The target was a bacterial nucleotidyltransferase family protein, or possibly one domain of it. Its site combined strands bearing hydrophobic and acidic side chains with neighbouring loops and an arginine-rich helical stretch.

Target sequence: MFDQMTYIKEAPWEEGLKEFIKKAKKQNIDWWLTGSCALSARGITVNPHDIDIMLNSKDENKIIEIFGDSMIEPLCNSEDWVVKKFAVLFLKTRIDLAFDPLDSLDKPEPSDCGPYAQNHLEEITWNREKIKVPPIELQLNINKRRGRTTRVRLIKEYMEQQNKTNP

The starting binder, a 121-residue nanobody: QVQLVESGGALVQPGGSLRLSCAASGFTVSSLSMRWYRQAPGKEREWVAGIEAVSGIKSYEDSVEGRFTISRDDARNTVYLQMNSLKPEDTAVYYCAALRELSEIRYRFYWGQGTQVTVSS

The two are predicted to dock like this:
Amino acid sequence: MFDQMTYIKEAPWEEGLKEFIKKAKKQNIDWWLTGSCALSARGITVNPHDIDIMLNSKDENKIIEIFGDSMIEPLCNSEDWVVKKFAVLFLKTRIDLAFDPLDSLDKPEPSDCGPYAQNHLEEITWNREKIKVPPIELQLNINKRRGRTTRVRLIKEYMEQQNKTNP
Amino acid sequence: QVQLVESGGALVQPGGSLRLSCAASGFTVSSLSMRWYRQAPGKEREWVAGIEAVSGIKSYEDSVEGRFTISRDDARNTVYLQMNSLKPEDTAVYYCAALRELSEIRYRFYWGQGTQVTVSS
């Protein structure tokens, strides 16, 4: 009778984020993680389907140089959206790249991907890497605003647990 | 180009009812997630109810579920919020919003100007 070990299976977002970090380090790219992956990187058990990366357009040529072969939506202007430019990569999973968040992302209140979050980033350790994420309160607020009730509950549980362990 | 115009806000007594309307232009109300929000003085704007694009699945914030009903009239390109059993804590400016979203960071809100609802004796 074989003894079956329970292996921790690496999700595609984890593999994709590791590869992104490795390549981004080579060119000293300024980036931060937001969305469901930022929650998961803190240990909140959401199920990310893709990775959401915020960037500055000063690095757009570096992004094209490093990730051009991985782009499934090329870098283009985003006149109908709330950031200046978008691109999409495929690195084990879909990675959305958003450049230069606009002030409208913080209306009526700050979001987890707007200029306010960009100026108040927190550093966390994930997979032995230091990564920047938005304040958890901003992620709570935007998920409430978007009506994501299950995610709101999970974020609230995390915040309560953090208060108990980090008084 | 995209426009949302709310109407129907009024002063009502506790226990009363009110129907808010949101007339949309520049898009078809069934093509975007349509939502109602409210904002009391000094508080952040909070989600109240939503109706999903296409499917029409409805959802509500806990404190209004069972009292409020969102609906959509595609022929009139209008969204409604029927508010019953109104309480003083429902007093707020009510905003209609359309949400176009593809991902966590690829989304856009379109907001109306708001309509005042006051629940007071």
């Amino acid at each position: 009778m074989f003894d079956q070990m329970t292996y921790i299976k690496e999700a595609p977002w984890e593999e994709g984020l590791k590869e992104f970090i490795k390549k981004a380090k080579k060119q000293n790219i300024d980036w931060w993680l937001t969305g469901s992956c930022a929650l998961s990187a803190r240990g909140i058990t959401v199920n990310p389907h893709d990775i959401d990366i915020m960037l500055n357009s000063k690095d757009e040529n570096k992004i094209i140089e490093i990730f051009g072969d991985s782009m499934i939506e090329p870098l283009c202007n985003s006149e109908d959206w709330v950031v200046k430019k978008f691109a999409v990569l495929f690195l084990k999973t879909r990675i959305d790249l958003a450049f230069d968040p606009l002030d409208s992302l913080d209306k009526p209140e700050p979001s987890d991907c707007g200029p306010y979050a960009q100026n108040h980033l927190e550093e966390i350790t994930w997979n032995r890497e230091k990564i920047k994420v938005p304040p958890i309160e901003l992620q709570l607020n935007i998920n409430k605003r978007r009506g994501r009730t299950t995610r709101v509950r999970l974020i609230k549980e995390y915040m309560e647990q953090q208060n108990k362990t980090n008084p | 180009q995209v426009q949302l115009v709310e109407s129907g806000g009024a002063l009502v007594q506790p226990g009363g009812s009110l129907r808010l309307s949101c007339a949309a232009s520049g898009f078809t109300v069934s093509s975007l997630s349509m939502r109602w929000y409210r904002q009391a003085p000094g508080k952040e704007r909070e989600w109240v109810a939503g109706i999903e694009a296409v499917s029409g699945i409805k959802s509500y914030e806990d404190s209004v579920e069972g009292r409020f009903t969102i609906s959509r009239d595609d022929a009139r390109n209008t969204v409604y919020l029927q508010m019953n059993s109104l309480k003083p804590e429902d007093t707020a400016v009510y905003y209609c919003a359309a949400l176009r979203e593809l991902s966590e960071i690829r989304y856009r809100f379109y907001w109306g100007q708001g309509t005042q609802v006051t629940v007071s004796s």

Residues were numbered sequentially along each chain, not by an antibody scheme. All structures were predicted, and each effect came from comparing computed interfaces rather than from measurement. Every step was made on the best design so far, the incumbent.

The first step, R100L, replaced a CDR3 arginine that lay against the target's Trp81. Swapped into the incumbent, it did not appreciably alter predicted binding and was not kept. Leucine touched the same tryptophan, suggesting that this contact did not need a charge.

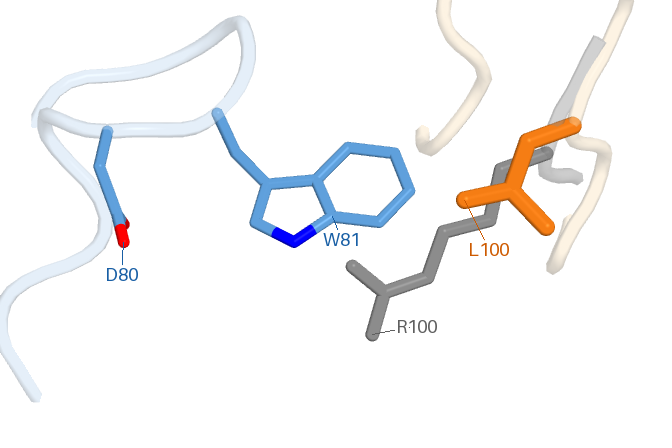
R100L beside the target's Asp80 and Trp81, with the old side chain gray, the new one orange and target residues blue. In every panel, a dashed line is a polar contact in that particular model; the text counts only contacts that most of the models share.

I105M/R106S changed adjacent CDR3 residues. Ile105 had nestled among the target's Asp52, Met54, Phe86, Asp96, Ala98 and Cys113, while Arg106 had formed a salt bridge with target Glu73 and leaned on Trp81 and Phe86. The variant was predicted to bind less strongly than the incumbent and was dropped. Methionine met a partly different set of target residues, and serine hydrogen-bonded to target Asp80 but lost Glu73 and Trp81. Either edit could have been responsible.

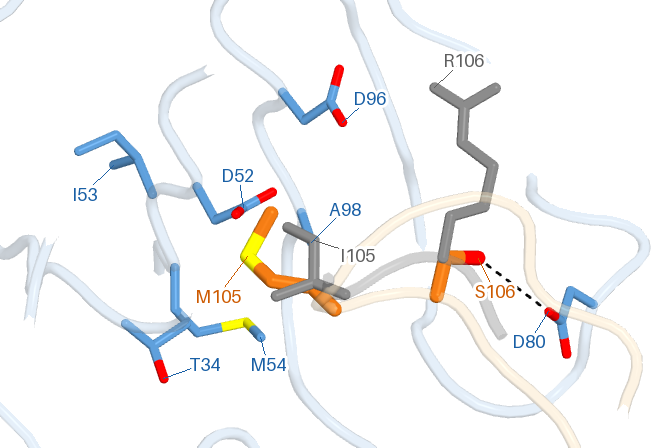
I105M/R106S with target residues including Asp52, Met54, Asp80 and Asp96.

R106M changed that arginine alone, removing both its bridge to target Glu73 and a like charge near target Arg94. In the modelled complex, the variant bound about as favorably as the incumbent, which stayed. Methionine rested on the target's Trp81, Val82 and Phe86, so hydrophobic contact and reduced repulsion may have offset the lost bridge.

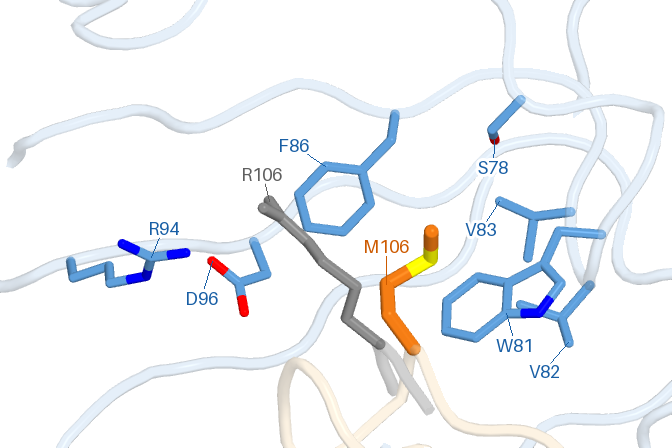
R106M with the target's Trp81, Val82, Phe86 and Arg94.

Y107I replaced a CDR3 tyrosine that touched the target's Leu105, Cys113 and Arg146. The edit was predicted to make the nanobody a tighter binder and was carried forward. Isoleucine met target Val82 instead, and the pose shifted. The binder's Arg35 now hydrogen-bonded to the backbone of target Lys107 and left Arg146, while framework Trp47 settled against target Lys107 and Pro108. The smaller, branched side chain may have allowed a better seating of the whole nanobody.

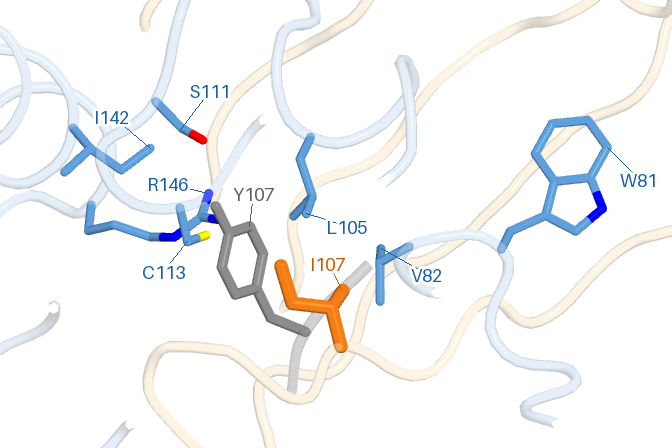
Y107I with the target's Val82, Leu105, Cys113 and Arg146.

R35H/S59R altered that Arg35, in CDR1, along with CDR2 Ser59, which touched target Pro108 and hydrogen-bonded to Arg145. The predicted affinity trailed the incumbent's by a wide margin, and the pair was discarded. Histidine only grazed the target's Lys107 and Pro108, while the new arginine formed a salt bridge with target Glu109. Histidine was probably too short to keep the backbone bond, although the edits were not separated.

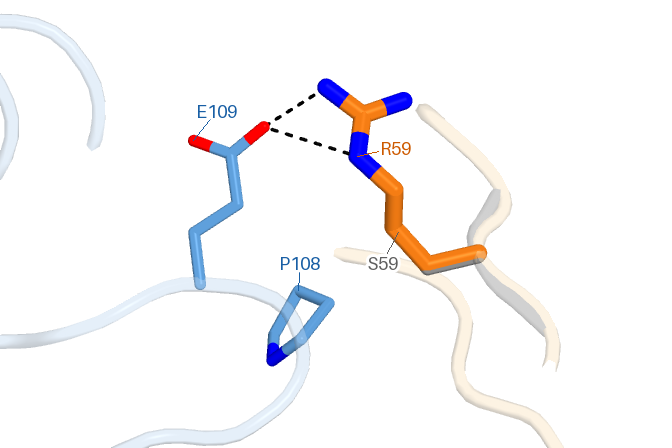
S59R near the target's Pro108 and Glu109, with the old binder laid onto the new pose.

R106L returned to the binder's Arg106, which at this point paired with target Glu73 and touched Phe86. The edit made computed binding far worse and was rejected. Leucine contacted the target's Val83 and Phe86, and the pose moved, costing the binder's Arg35 and Trp47 their hold on target Lys107. The arginine may therefore have helped to keep the nanobody in position.

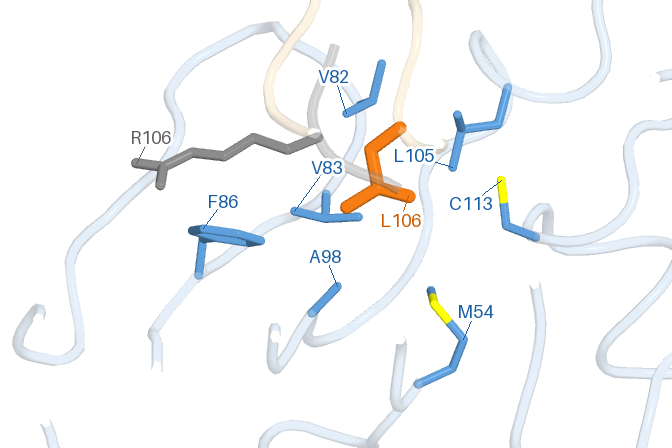
R106L with target residues including Val82, Val83 and Phe86.

S59Q changed only the serine that met the target's Pro108 and Arg145. Introduced into the incumbent, it impaired predicted binding and was set aside. Glutamine kept the proline contact but not the hydrogen bond, and the binder's Ser55 and Ile57 stopped resting against target Arg145. A longer side chain perhaps disturbed the fit of CDR2.

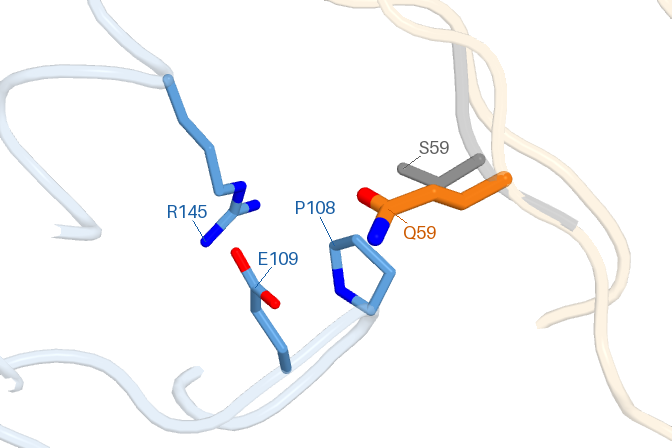
S59Q with the target's Pro108, Glu109 and Arg145.

R106Q put a neutral amide in place of the arginine that engaged target Glu73 and Phe86. The variant was modelled to bind less strongly than the incumbent and was not kept. Glutamine lay against the target's Trp81 and Phe86 and hydrogen-bonded to Arg94. That bond apparently did not make up for the salt bridge and the CDR2 contacts lost with it.

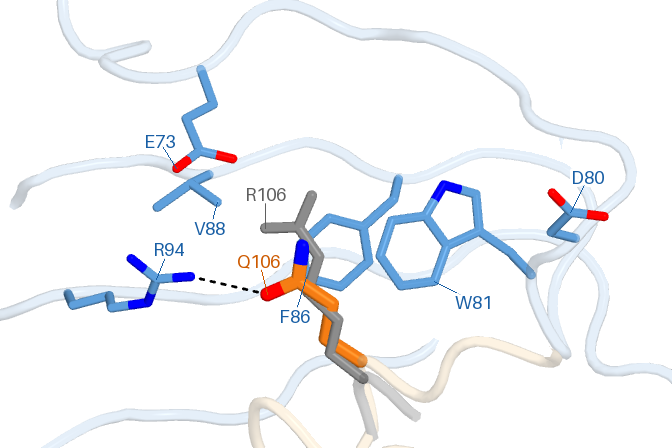
R106Q with the target's Glu73, Trp81, Phe86 and Arg94.

F109M replaced a CDR3 phenylalanine resting on the target's Trp81 and Val82. In the computed complex, the variant bound more favorably than the incumbent and took its place. Methionine kept the valine contact, and its backbone hydrogen-bonded to that of target Asp80, while framework Tyr37 gained a bond to target Ser104. A flexible side chain may have let the surfaces fit more closely.

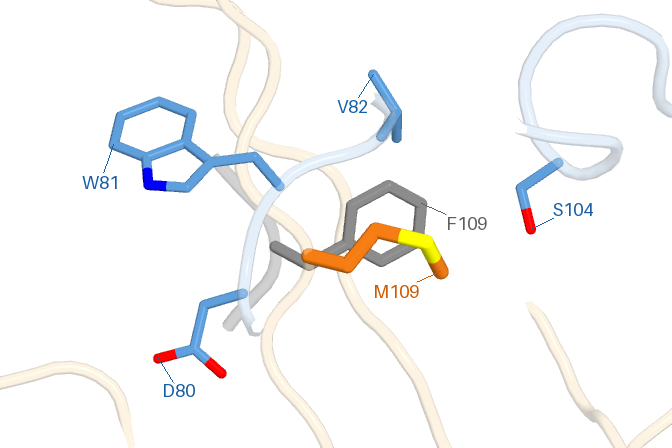
F109M with the target's Asp80, Trp81, Val82 and Ser104.

S31T/S33A changed CDR1 serines that had no steady contact with the target. The pair left the binder neither tighter nor looser in the prediction and was not adopted. Neither new residue engaged the target. Elsewhere, CDR2 regained contacts with target Arg145 while the binder's Arg35 lost its backbone bonds, changes that may have cancelled out.

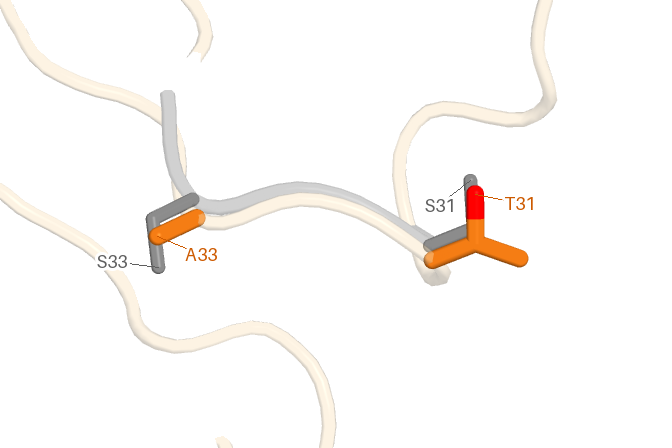
S31T/S33A, with no target residue close enough to be drawn.

V54I enlarged a CDR2 valine that touched target Arg146. The expected affinity roughly equalled that of the incumbent, so valine stayed. Isoleucine made no lasting contact, which suggested that the original one contributed little.

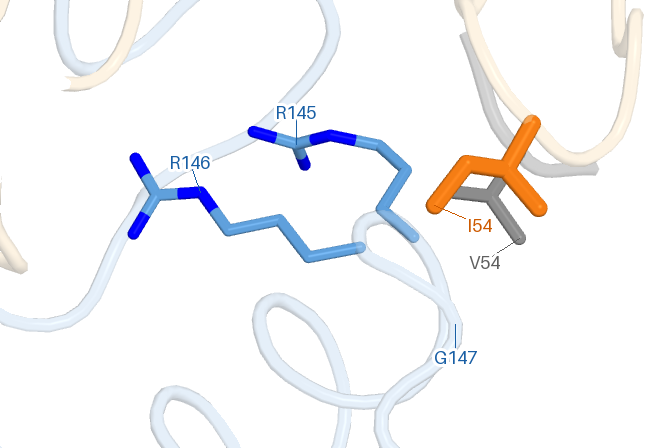
V54I with the target's Arg145, Arg146 and Gly147.

K58T/M109F changed CDR2 Lys58, which had no regular partner, and Met109, which engaged target Asp80 and Val82. Together the edits made the nanobody bind worse in the model and were dropped. Threonine also found no partner, while phenylalanine kept the backbone bond and touched the target's Trp81, Val82 and Ser104. These contacts did not explain the loss, though it agreed with the earlier preference for methionine.

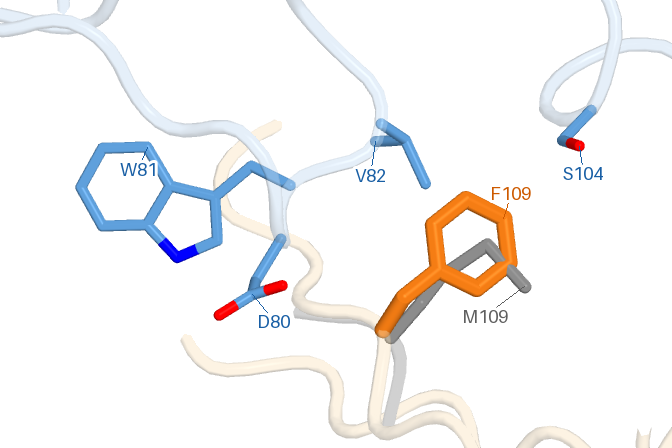
M109F with the target's Asp80, Trp81, Val82 and Ser104.

R106F put an aromatic ring where arginine bridged to target Glu73 and lay along Trp81 and Phe86. Swapped into the incumbent, it impaired computed binding and was rejected. The ring kept both aromatic neighbours and added the target's Val88, Asp96 and Leu97, but broader contact seemingly could not replace the charge pair.

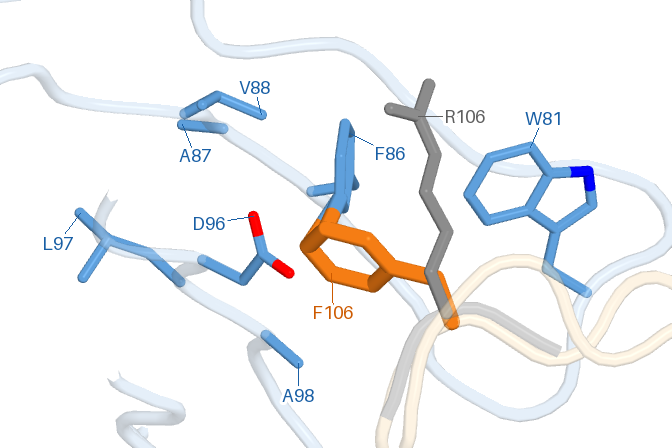
R106F with the target's Trp81, Phe86, Val88, Asp96 and Leu97.

S103G/M109L changed a CDR3 serine hydrogen-bonded to target Asp96, together with the methionine at target Asp80 and Val82. The variant was predicted to bind more strongly and became the incumbent. Glycine made no steady contact, and leucine preserved those of methionine. The binder's Glu104 gained a salt bridge to target Arg146, while its Glu101 lost one to target Arg148. Glycine may have let the loop adjust, or leucine may have fitted better, but neither was tested alone.

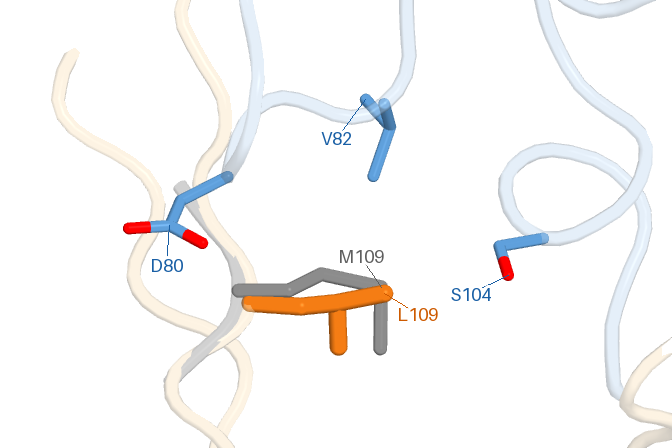
M109L with the target's Asp80, Val82 and Ser104.

R35Q/R106Q neutralized the binder's Arg35, by then bonded to the backbone of target Ser104 and Lys107, and its Arg106, still paired with target Glu73. In the modelled complex, the variant bound less favorably than the incumbent and was discarded. Gln35 scarcely reached target Lys107, and Gln106 again traded the salt bridge for a bond to target Arg94. Both losses plausibly contributed.

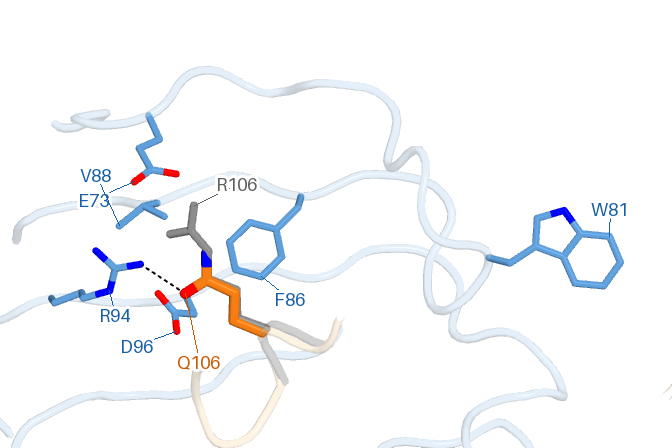
R106Q with the target's Glu73, Phe86, Arg94 and Asp96.

R35E reversed the charge of the arginine that held the target's backbone at Ser104 and Lys107. The edit was predicted to make a far looser binder and was not kept. Glutamate only brushed target Lys107, and framework Tyr37 lost its bond to target Ser104. The likely reason was that a carboxylate cannot donate hydrogen bonds to backbone carbonyls as arginine can.

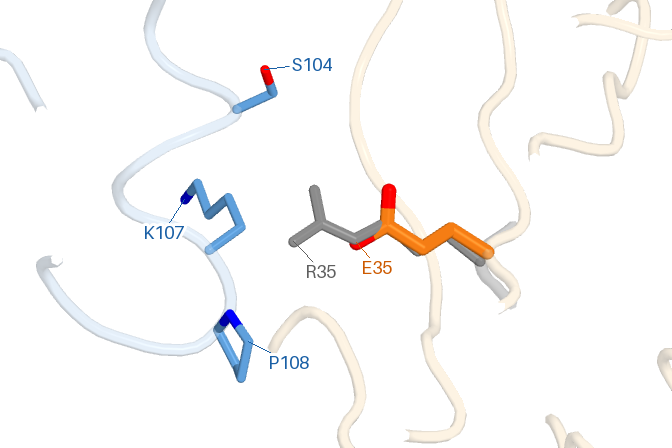
R35E with the target's Ser104, Lys107 and Pro108.

The best design overall carried S103G/Y107I/F109L. It was predicted to bind far better than the starting nanobody, with a confidently modelled interface.

Final sequence: QVQLVESGGALVQPGGSLRLSCAASGFTVSSLSMRWYRQAPGKEREWVAGIEAVSGIKSYEDSVEGRFTISRDDARNTVYLQMNSLKPEDTAVYYCAALRELGEIRIRLYWGQGTQVTVSS

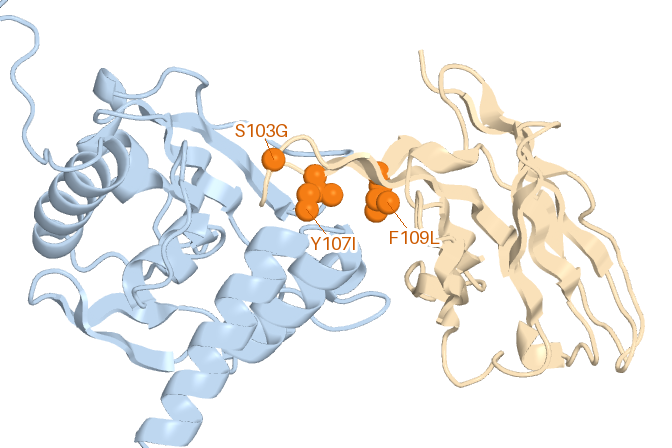
The whole final complex, with the target pale blue, the binder pale orange and side chains that differ from the start as orange spheres.

Taken together, the predictions favored an interface carried by CDR3 and braced by Arg35, Tyr37 and Trp47 against the target's stretch from Ser104 to Pro108. At binder positions 107 and 109 they preferred nonaromatic hydrophobic side chains against target Val82, with backbone hydrogen bonds to Val82 and Asp80. They favored arginine at binder position 35, as a long donor to the target's backbone, and at 106, where it could reach target Glu73 while lying along Trp81 and Phe86. The best design also kept Ile105 against the target's strands and Glu101 and Glu104 among its arginines, although the isoleucine was changed only in a pair and the glutamates never were.

The choices to avoid, by the same predictions, were aromatic rings at binder positions 106, 107 and 109, shorter or acidic residues at 35, and longer replacements for Ser59. Removing the charge at 106 was also disfavored: only methionine matched arginine there, and it was tried only before the pose shifted.